# Designing a minibinder against dihydropteroate synthase

Target, dihydropteroate synthase from Liquorilactobacillus: MIIQAASCKCKSRFFDQLTVEFSGSQAEITKLLGLLKQQNVCFSRAGKKVTAELATASLKRLLACWKTVFGTPSEDLEKILQDSRVFFKGRDFSFDVTTDPLIYSILNITPDSFYDGGVNADLKTVLQRVEQEISAGAAIFELGGKSSKPNFTEISAAEEWARIAPYIKELKKNFPGIILAVDSNTDSVVARALAAGVQIINDIDGFQSKKKLELVREYTPAVVTMFNGRNQAEQKPTFSTDLKDYFSNSIKKLQAHGLSAANIVIDPGVGFSNTKVLEFDLLKIRSVNLLAELNTPIMIAVSRKSFISKLLAVEPAERLLPTLLFENEMLQQGGRILRVHDVKETQQMIKVYQLCRQTLEVK

Starting binder, 72 residues: SRRRDDDEEDEKIEKKYRRFYKKYRQFFKELEELEKAGLKDSEEYRKLKRDFEKFEEKFFKVWEEYMDRKRR

Co-folded model of the target and the binder:
Amino acid sequence: MIIQAASCKCKSRFFDQLTVEFSGSQAEITKLLGLLKQQNVCFSRAGKKVTAELATASLKRLLACWKTVFGTPSEDLEKILQDSRVFFKGRDFSFDVTTDPLIYSILNITPDSFYDGGVNADLKTVLQRVEQEISAGAAIFELGGKSSKPNFTEISAAEEWARIAPYIKELKKNFPGIILAVDSNTDSVVARALAAGVQIINDIDGFQSKKKLELVREYTPAVVTMFNGRNQAEQKPTFSTDLKDYFSNSIKKLQAHGLSAANIVIDPGVGFSNTKVLEFDLLKIRSVNLLAELNTPIMIAVSRKSFISKLLAVEPAERLLPTLLFENEMLQQGGRILRVHDVKETQQMIKVYQLCRQTLEVK
Amino acid sequence: SRRRDDDEEDEKIEKKYRRFYKKYRQFFKELEELEKAGLKDSEEYRKLKRDFEKFEEKFFKVWEEYMDRKRR
Repeated sequence: MIIQAASCKCKSRFFDQLTVEFSGSQAEITKLLGLLKQQNVCFSRAGKKVTAELATASLKRLLACWKTVFGTPSEDLEKILQDSRVFFKGRDFSFDVTTDPLIYSILNITPDSFYDGGVNADLKTVLQRVEQEISAGAAIFELGGKSSKPNFTEISAAEEWARIAPYIKELKKNFPGIILAVDSNTDSVVARALAAGVQIINDIDGFQSKKKLELVREYTPAVVTMFNGRNQAEQKPTFSTDLKDYFSNSIKKLQAHGLSAANIVIDPGVGFSNTKVLEFDLLKIRSVNLLAELNTPIMIAVSRKSFISKLLAVEPAERLLPTLLFENEMLQQGGRILRVHDVKETQQMIKVYQLCRQTLEVK
Repeated sequence: SRRRDDDEEDEKIEKKYRRFYKKYRQFFKELEELEKAGLKDSEEYRKLKRDFEKFEEKFFKVWEEYMDRKRR
């Protein structure tokens, strides 16, 4: 039996569903239809061809049963499943994020991230939070030395680094297997972070500088590269096809400096649009389905962002529920790296997602 | 009193921390300037980097002590 997957995923709202065409003898088709009916899979038939919409769980089930029903393993199904996989890899870590999203925790340690600043937070409190978040399922912890508040005065590279350097040391000491990310667009800070053994660099400016690309070649880190609508002087809507073209070029550029697709997370840049036109952020949220065709992990970075309050007229303290709802929209489309403040609630959302996506109707 | 002795010790630790923090930033700035000047292969850069790494270890110990006492 010949088995082929559709080359375009943009018709499906659900990332893990593929249109699969089966071609074979009448006897093979009869056996196949039995398997598809057993799993309550929707299909259409035209002679010796069967077309079905299959979730990853259904495909895995078909592969597991295939040898028993047809007498041999299916190389075509194995290849389809293999080709559908999305990995996130870096130094000393490898995650299969095809169906299992990651929690990427924002560890807020800056002076202006708490009302008296990060300088006033004690080490014991930070370590207890990290321990709790590991237990709740956080895989990655991100540090940043710059303020996230609008109109905050720019700080020097020396200040930015001095704020995060001791935490990098202490976190590695207290949690030897911890995976650290640094959020910085500053070349010298990125250089120091990589030299200190940080595995992931998140650059909201998209790795445009020659120095950052040299560092990528030298250290081969995992990276998060973002479309920054403010840097692109975004005056018009950025459609999903424009984003796909942008990230296709970004991926090629980073790969030319030694990275694989699995080392590269793309971030659509929600919240980095012109604030007068809130649809720009919604368009980026909707873009994930088409961006998934690039076969790199996609970051979901909407947590508690101000566009939520502007769209829904809610106070900052009430952003959590809408955050989870927007994150779920992006998760269904194939977003996999959840950059979040609220690890416990995010884990609950992930569990609901997994239970629903893994439940099969099997007769 | 024990409270007064603790306040004096906290002030000494904070003063030491602020002095080390300032020096740590100065080391970083000097390294950054040499890097921007294309001097990463120079003897001046290599010496400064060694001095920075030695001071960094001291700074991290002072930082840890300061952060531990902040919540006591």

The site is a mostly helical surface of the target. It includes the stretch from A157 to K173, with S188 and R192 on one side and the region from D116 to K124 on the other. The binder meets it with two helices, the first presenting Y21, Y24, R25, F28 and E32, and the second F59, F60, W63, E64, M67 and R71.

All structures and binding effects here are computed predictions, not measurements. Each variant is built on the working design, the best one so far, and compared with it.

## 1. R25K

The binder is modified by R25K, and its predicted affinity for the target rises. In the first helix, R25 lies against the target's A158, E159 and A162 and forms a salt bridge with E159. Lysine keeps all of this and also pairs with the target's D116. Its compact charged tip may fit better between these acidic side chains. R25K enters the working design.

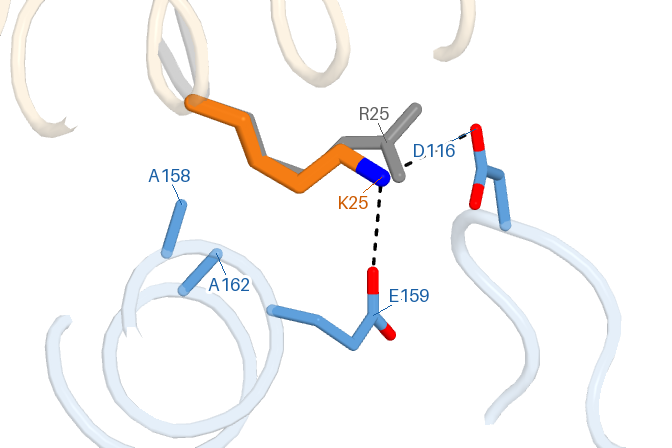
R25K beside the target's D116, A158, E159 and A162, with the old side chain gray, the new one orange and target residues blue. Here and below, any dashes link polar atoms that lie close in one sampled model; the text follows the consensus of the predictions, so the two can differ.

## 2. E64D

Carrying E64D, the binder is predicted to underperform the working design. E64, in the second helix, forms a salt bridge with the target's K173 while sitting near the like-charged E170. Aspartate, one methylene shorter, loses the bridge but remains near E170, so it probably keeps the repulsion without the compensating attraction. E64 stays.

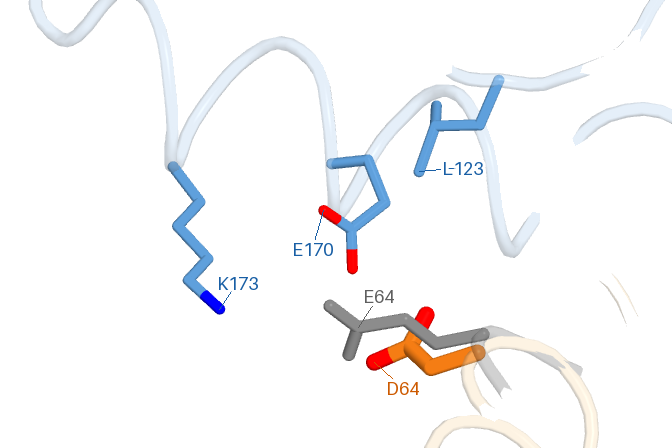
E64D with the target's L123, E170 and K173.

## 3. E32A+E56R

For E32A+E56R, predicted affinity is severely compromised, and no reliable bound arrangement emerges. In the working design, the binder's E32 rests against the target's S188 and hydrogen-bonds to it, while E56 in the second helix only grazes the target's W161. Alanine removes a polar group and arginine reverses a charge. Either could be responsible, and neither is kept.

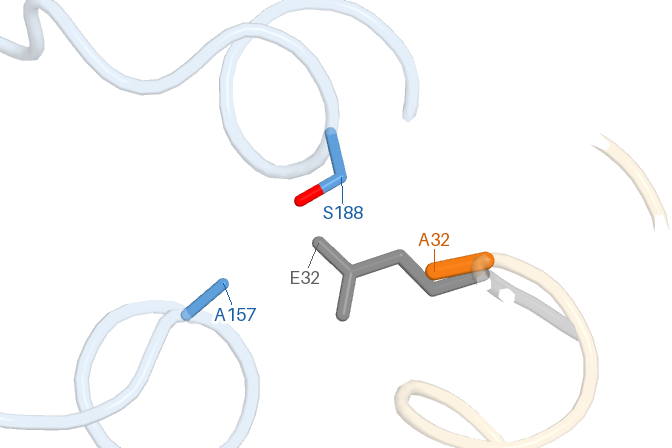
E32A near the target's A157 and S188, with the variant laid onto the earlier design's pose.

## 4. W63A

With W63A, the expected affinity falls sharply. The binder's W63 spreads its ring across the target's L123, P166, Y167 and E170, whereas alanine reaches only P166. The binder's E64 and M67 pick up contacts with E170 and Y167, respectively, but these apparently cannot replace a broad ring covering a largely nonpolar patch. The mutation is discarded.

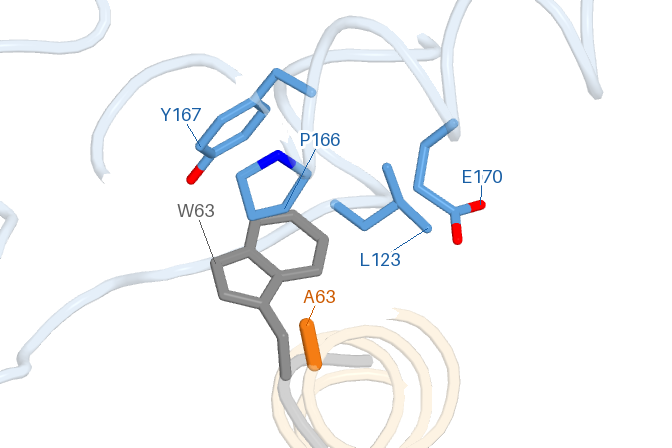
W63A against the target's L123, P166, Y167 and E170.

## 5. E65K

The variant carrying E65K roughly matches the working design in predicted binding. Neither residue at this second-helix position makes lasting contact with the target, which probably explains why a charge reversal is tolerated. The salt bridge from the binder's K25 to the target's D116 also disappears without an evident penalty, so that bridge alone may not explain the gain from R25K. E65 is retained.

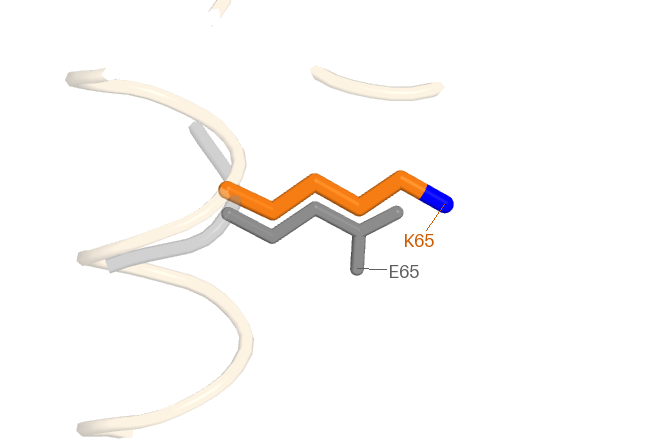
E65K, with no target residue close enough to be drawn.

## 6. Y21H

Predicted affinity with Y21H is greatly reduced, and the binder can no longer be placed with confidence. Y21, in the first helix, lies against the target's D116, G117, E159 and A162 and hydrogen-bonds to E159. Histidine is shorter and more polar, so it plausibly cannot both cover this surface and reach the carboxylate. Y21 stays.

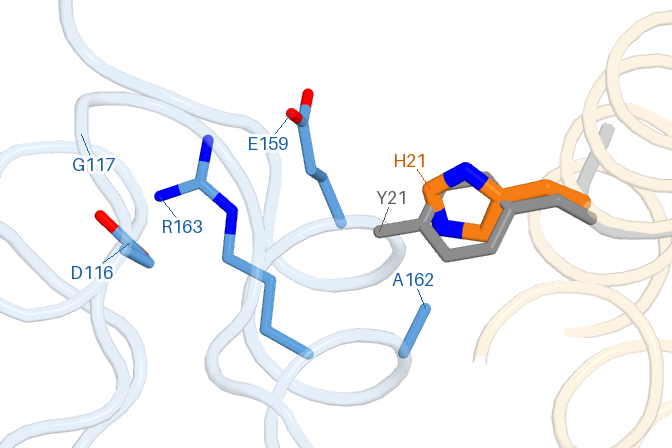
Y21H among the target's D116, G117, E159, A162 and R163.

## 7. E32Y

When E32Y is introduced, modeled affinity drops steeply, again without a dependable bound structure. The mutation replaces the binder's flexible, acidic contact to the target's S188 with a bulky neutral ring. Crowding or loss of the charge could be the cause, and there are no new contacts to distinguish them. The mutation is not adopted.

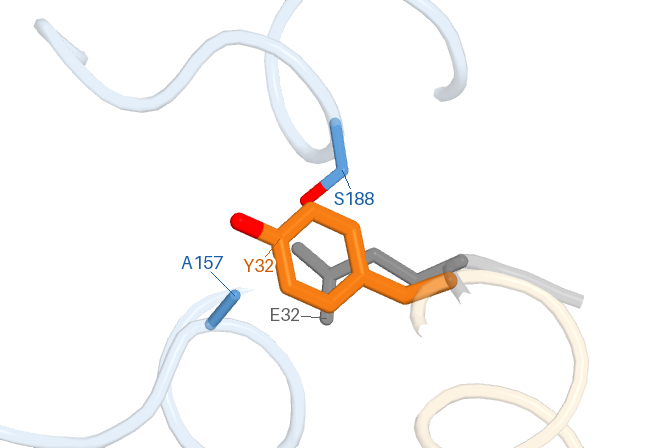
E32Y beside the target's A157 and S188.

## 8. K25R+F60R

The binder bearing K25R+F60R is predicted to fall far short of the working design, and its position on the target is uncertain. K25R restores the original arginine, so this variant differs from the starting binder only by F60R, which points to that mutation as the source of the uncertainty. The binder's F60 covers the target's A165, P166 and K169. Arginine would bring positive charge to a mostly nonpolar surface next to a lysine. Both mutations are dropped.

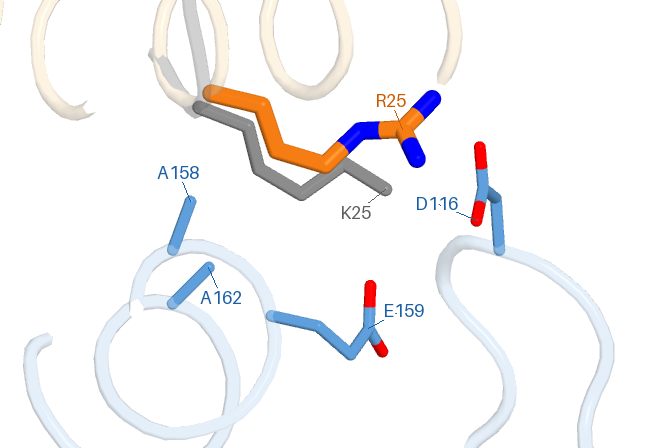
K25R near the target's D116, A158, E159 and A162, with the variant laid onto the earlier design's pose.

## 9. F28Y+E64Q

For F28Y+E64Q, computed affinity is badly impaired. The binder's F28 nestles among the target's A157, A158, W161, S188 and R192. Tyrosine keeps these contacts and adds hydrogen bonds to S188 and to the backbone of S188 and V189. Meanwhile, Q64 loses the salt bridge to the target's K173 and only brushes E170.

The lost bridge echoes E64D, and burying a hydroxyl may cost more than its hydrogen bonds repay, but the two effects cannot be separated. Neither mutation is carried forward.

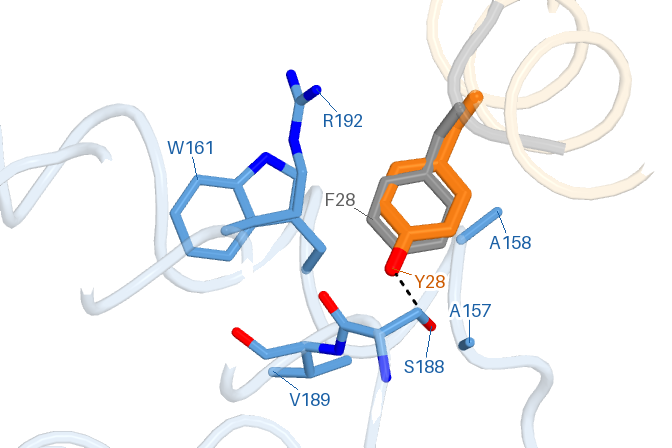
F28Y among the target's A157, A158, W161, S188, V189 and R192.

## 10. W63M

Modification by W63M lowers the predicted affinity greatly. Methionine still touches the target's P166 and Y167 but gives up L123 and E170. Elsewhere, the binder's E35 loses its salt bridge to the target's R192. Taken with W63A, this suggests that hydrophobicity alone is insufficient at position 63, where the side chain must also span the patch. W63 remains.

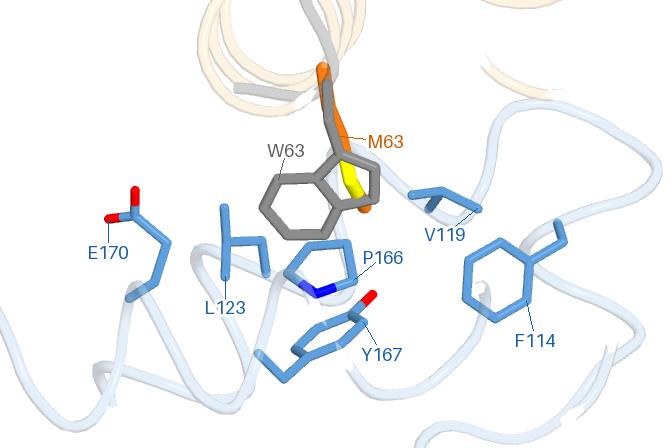
W63M with the target's F114, V119, L123, P166, Y167 and E170.

## 11. E32D

With E32D, the binder is expected to bind about as well as the working design. The shorter aspartate loses the hydrogen bond to the target's S188 and hardly contacts it, so that bond appears dispensable. The penalty for E32Y therefore more likely reflects bulk or lost charge. With no gain on offer, E32 is kept.

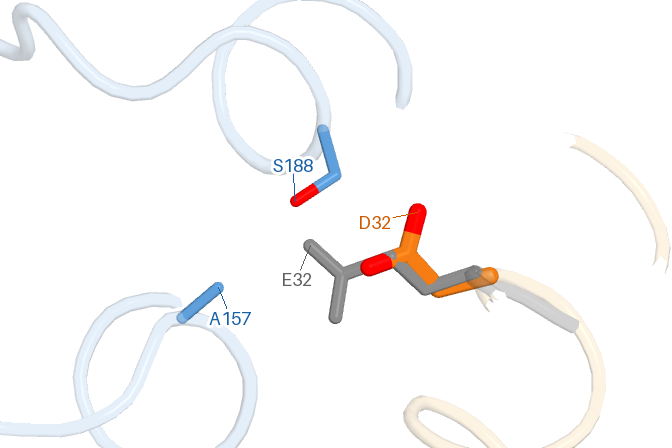
E32D beside the target's A157 and S188.

## 12. K25R+R71K

Predicted affinity for K25R+R71K is reduced. The binder's R25 keeps the salt bridge to the target's E159 but loses the contacts with D116 and A162. At the end of the second helix, R71 lies against the target's D122 and K124, while K71 touches only D122. Undoing R25K could account for the decline, leaving the effect of R71K unknown. The working design is unchanged.

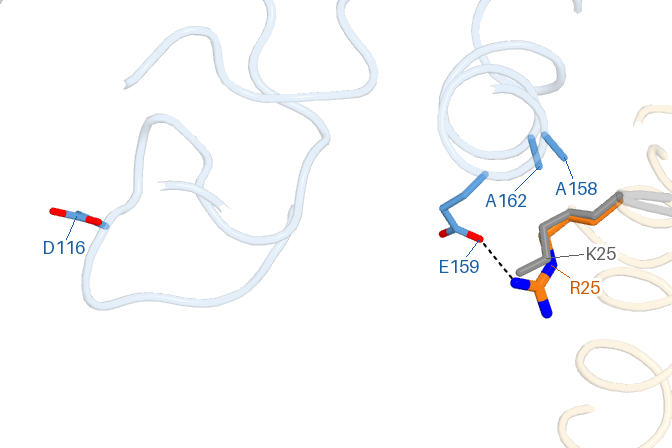
K25R with the target's D116, A158, E159 and A162.

## 13. E35D

Once E35D is made, the expected affinity falls. In the first helix, E35 forms a salt bridge with the target's R192, whereas aspartate pairs with K211 instead. The binder's K25 also loses its bridge to D116, and M67 its contact with L123. Salt bridges are evidently not interchangeable in the model, perhaps because the one to R192 helps seat the helix. E35 stays.

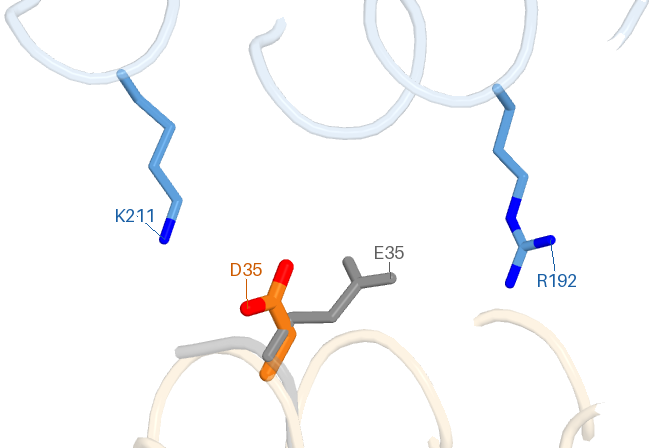
E35D with the target's R192 and K211.

## 14. W63F+R71S

Carrying W63F+R71S, the binder is predicted to outperform the working design. Unlike alanine or methionine, F63 preserves the contacts with the target's L123, P166, Y167 and E170. S71 gives up the target's D122 but still touches K124, now without a positive charge beside that lysine. The binder's E64 gains packing against E170, while Y17 loses a hydrogen bond to G117 and K70 its contact with V119.

A better-fitting ring, less repulsion, or both could explain the gain. The two mutations join the working design together.

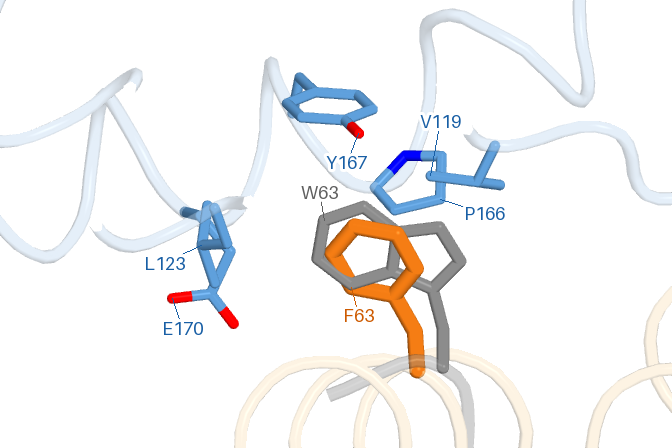
W63F against the target's V119, L123, P166, Y167 and E170.

## What this target wants from a binder

The best design overall is R25K+W63F+R71S. It is predicted to bind far better than the starting binder, and its interface is modeled with confidence.

Final binder: SRRRDDDEEDEKIEKKYRRFYKKYKQFFKELEELEKAGLKDSEEYRKLKRDFEKFEEKFFKVFEEYMDRKSR

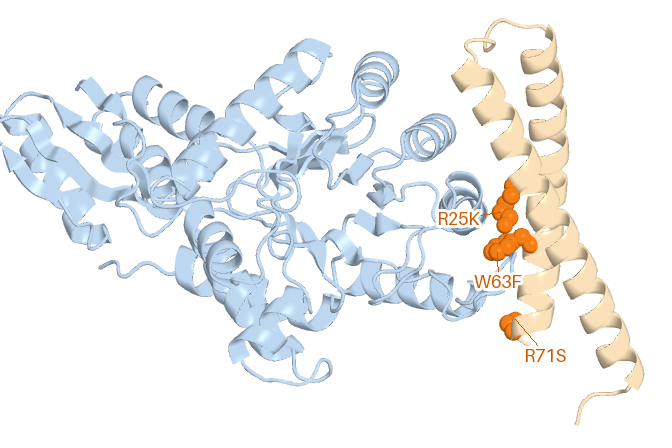
The final complex, with the target pale blue, the binder pale orange and side chains that differ from the start as orange spheres.

The predictions favor an aromatic core on the binder. Position 63 needs a ring spanning the target's L123, P166, Y167 and E170, with phenylalanine in the best design. Tyrosine suits position 21, where it reaches the target's E159, and phenylalanine suits position 60, over A165 and P166. F28 is best left in its pocket beside the target's W161, although it is never varied alone. The binder's Y24, F59 and M67 add packing but are untested.

Around this core, the predictions favor lysine at binder position 25, facing the target's D116 and E159, and glutamates at 35 and 64, reaching R192 and K173. Position 32 accepts either acidic residue, position 65 tolerates a charge reversal, and serine serves at 71 in combination with F63.

The changes predicted to weaken binding, and so to avoid, are alanine or methionine at 63, histidine at 21, arginine at 60, tyrosine at 32, and shortening the glutamate at 35 or 64.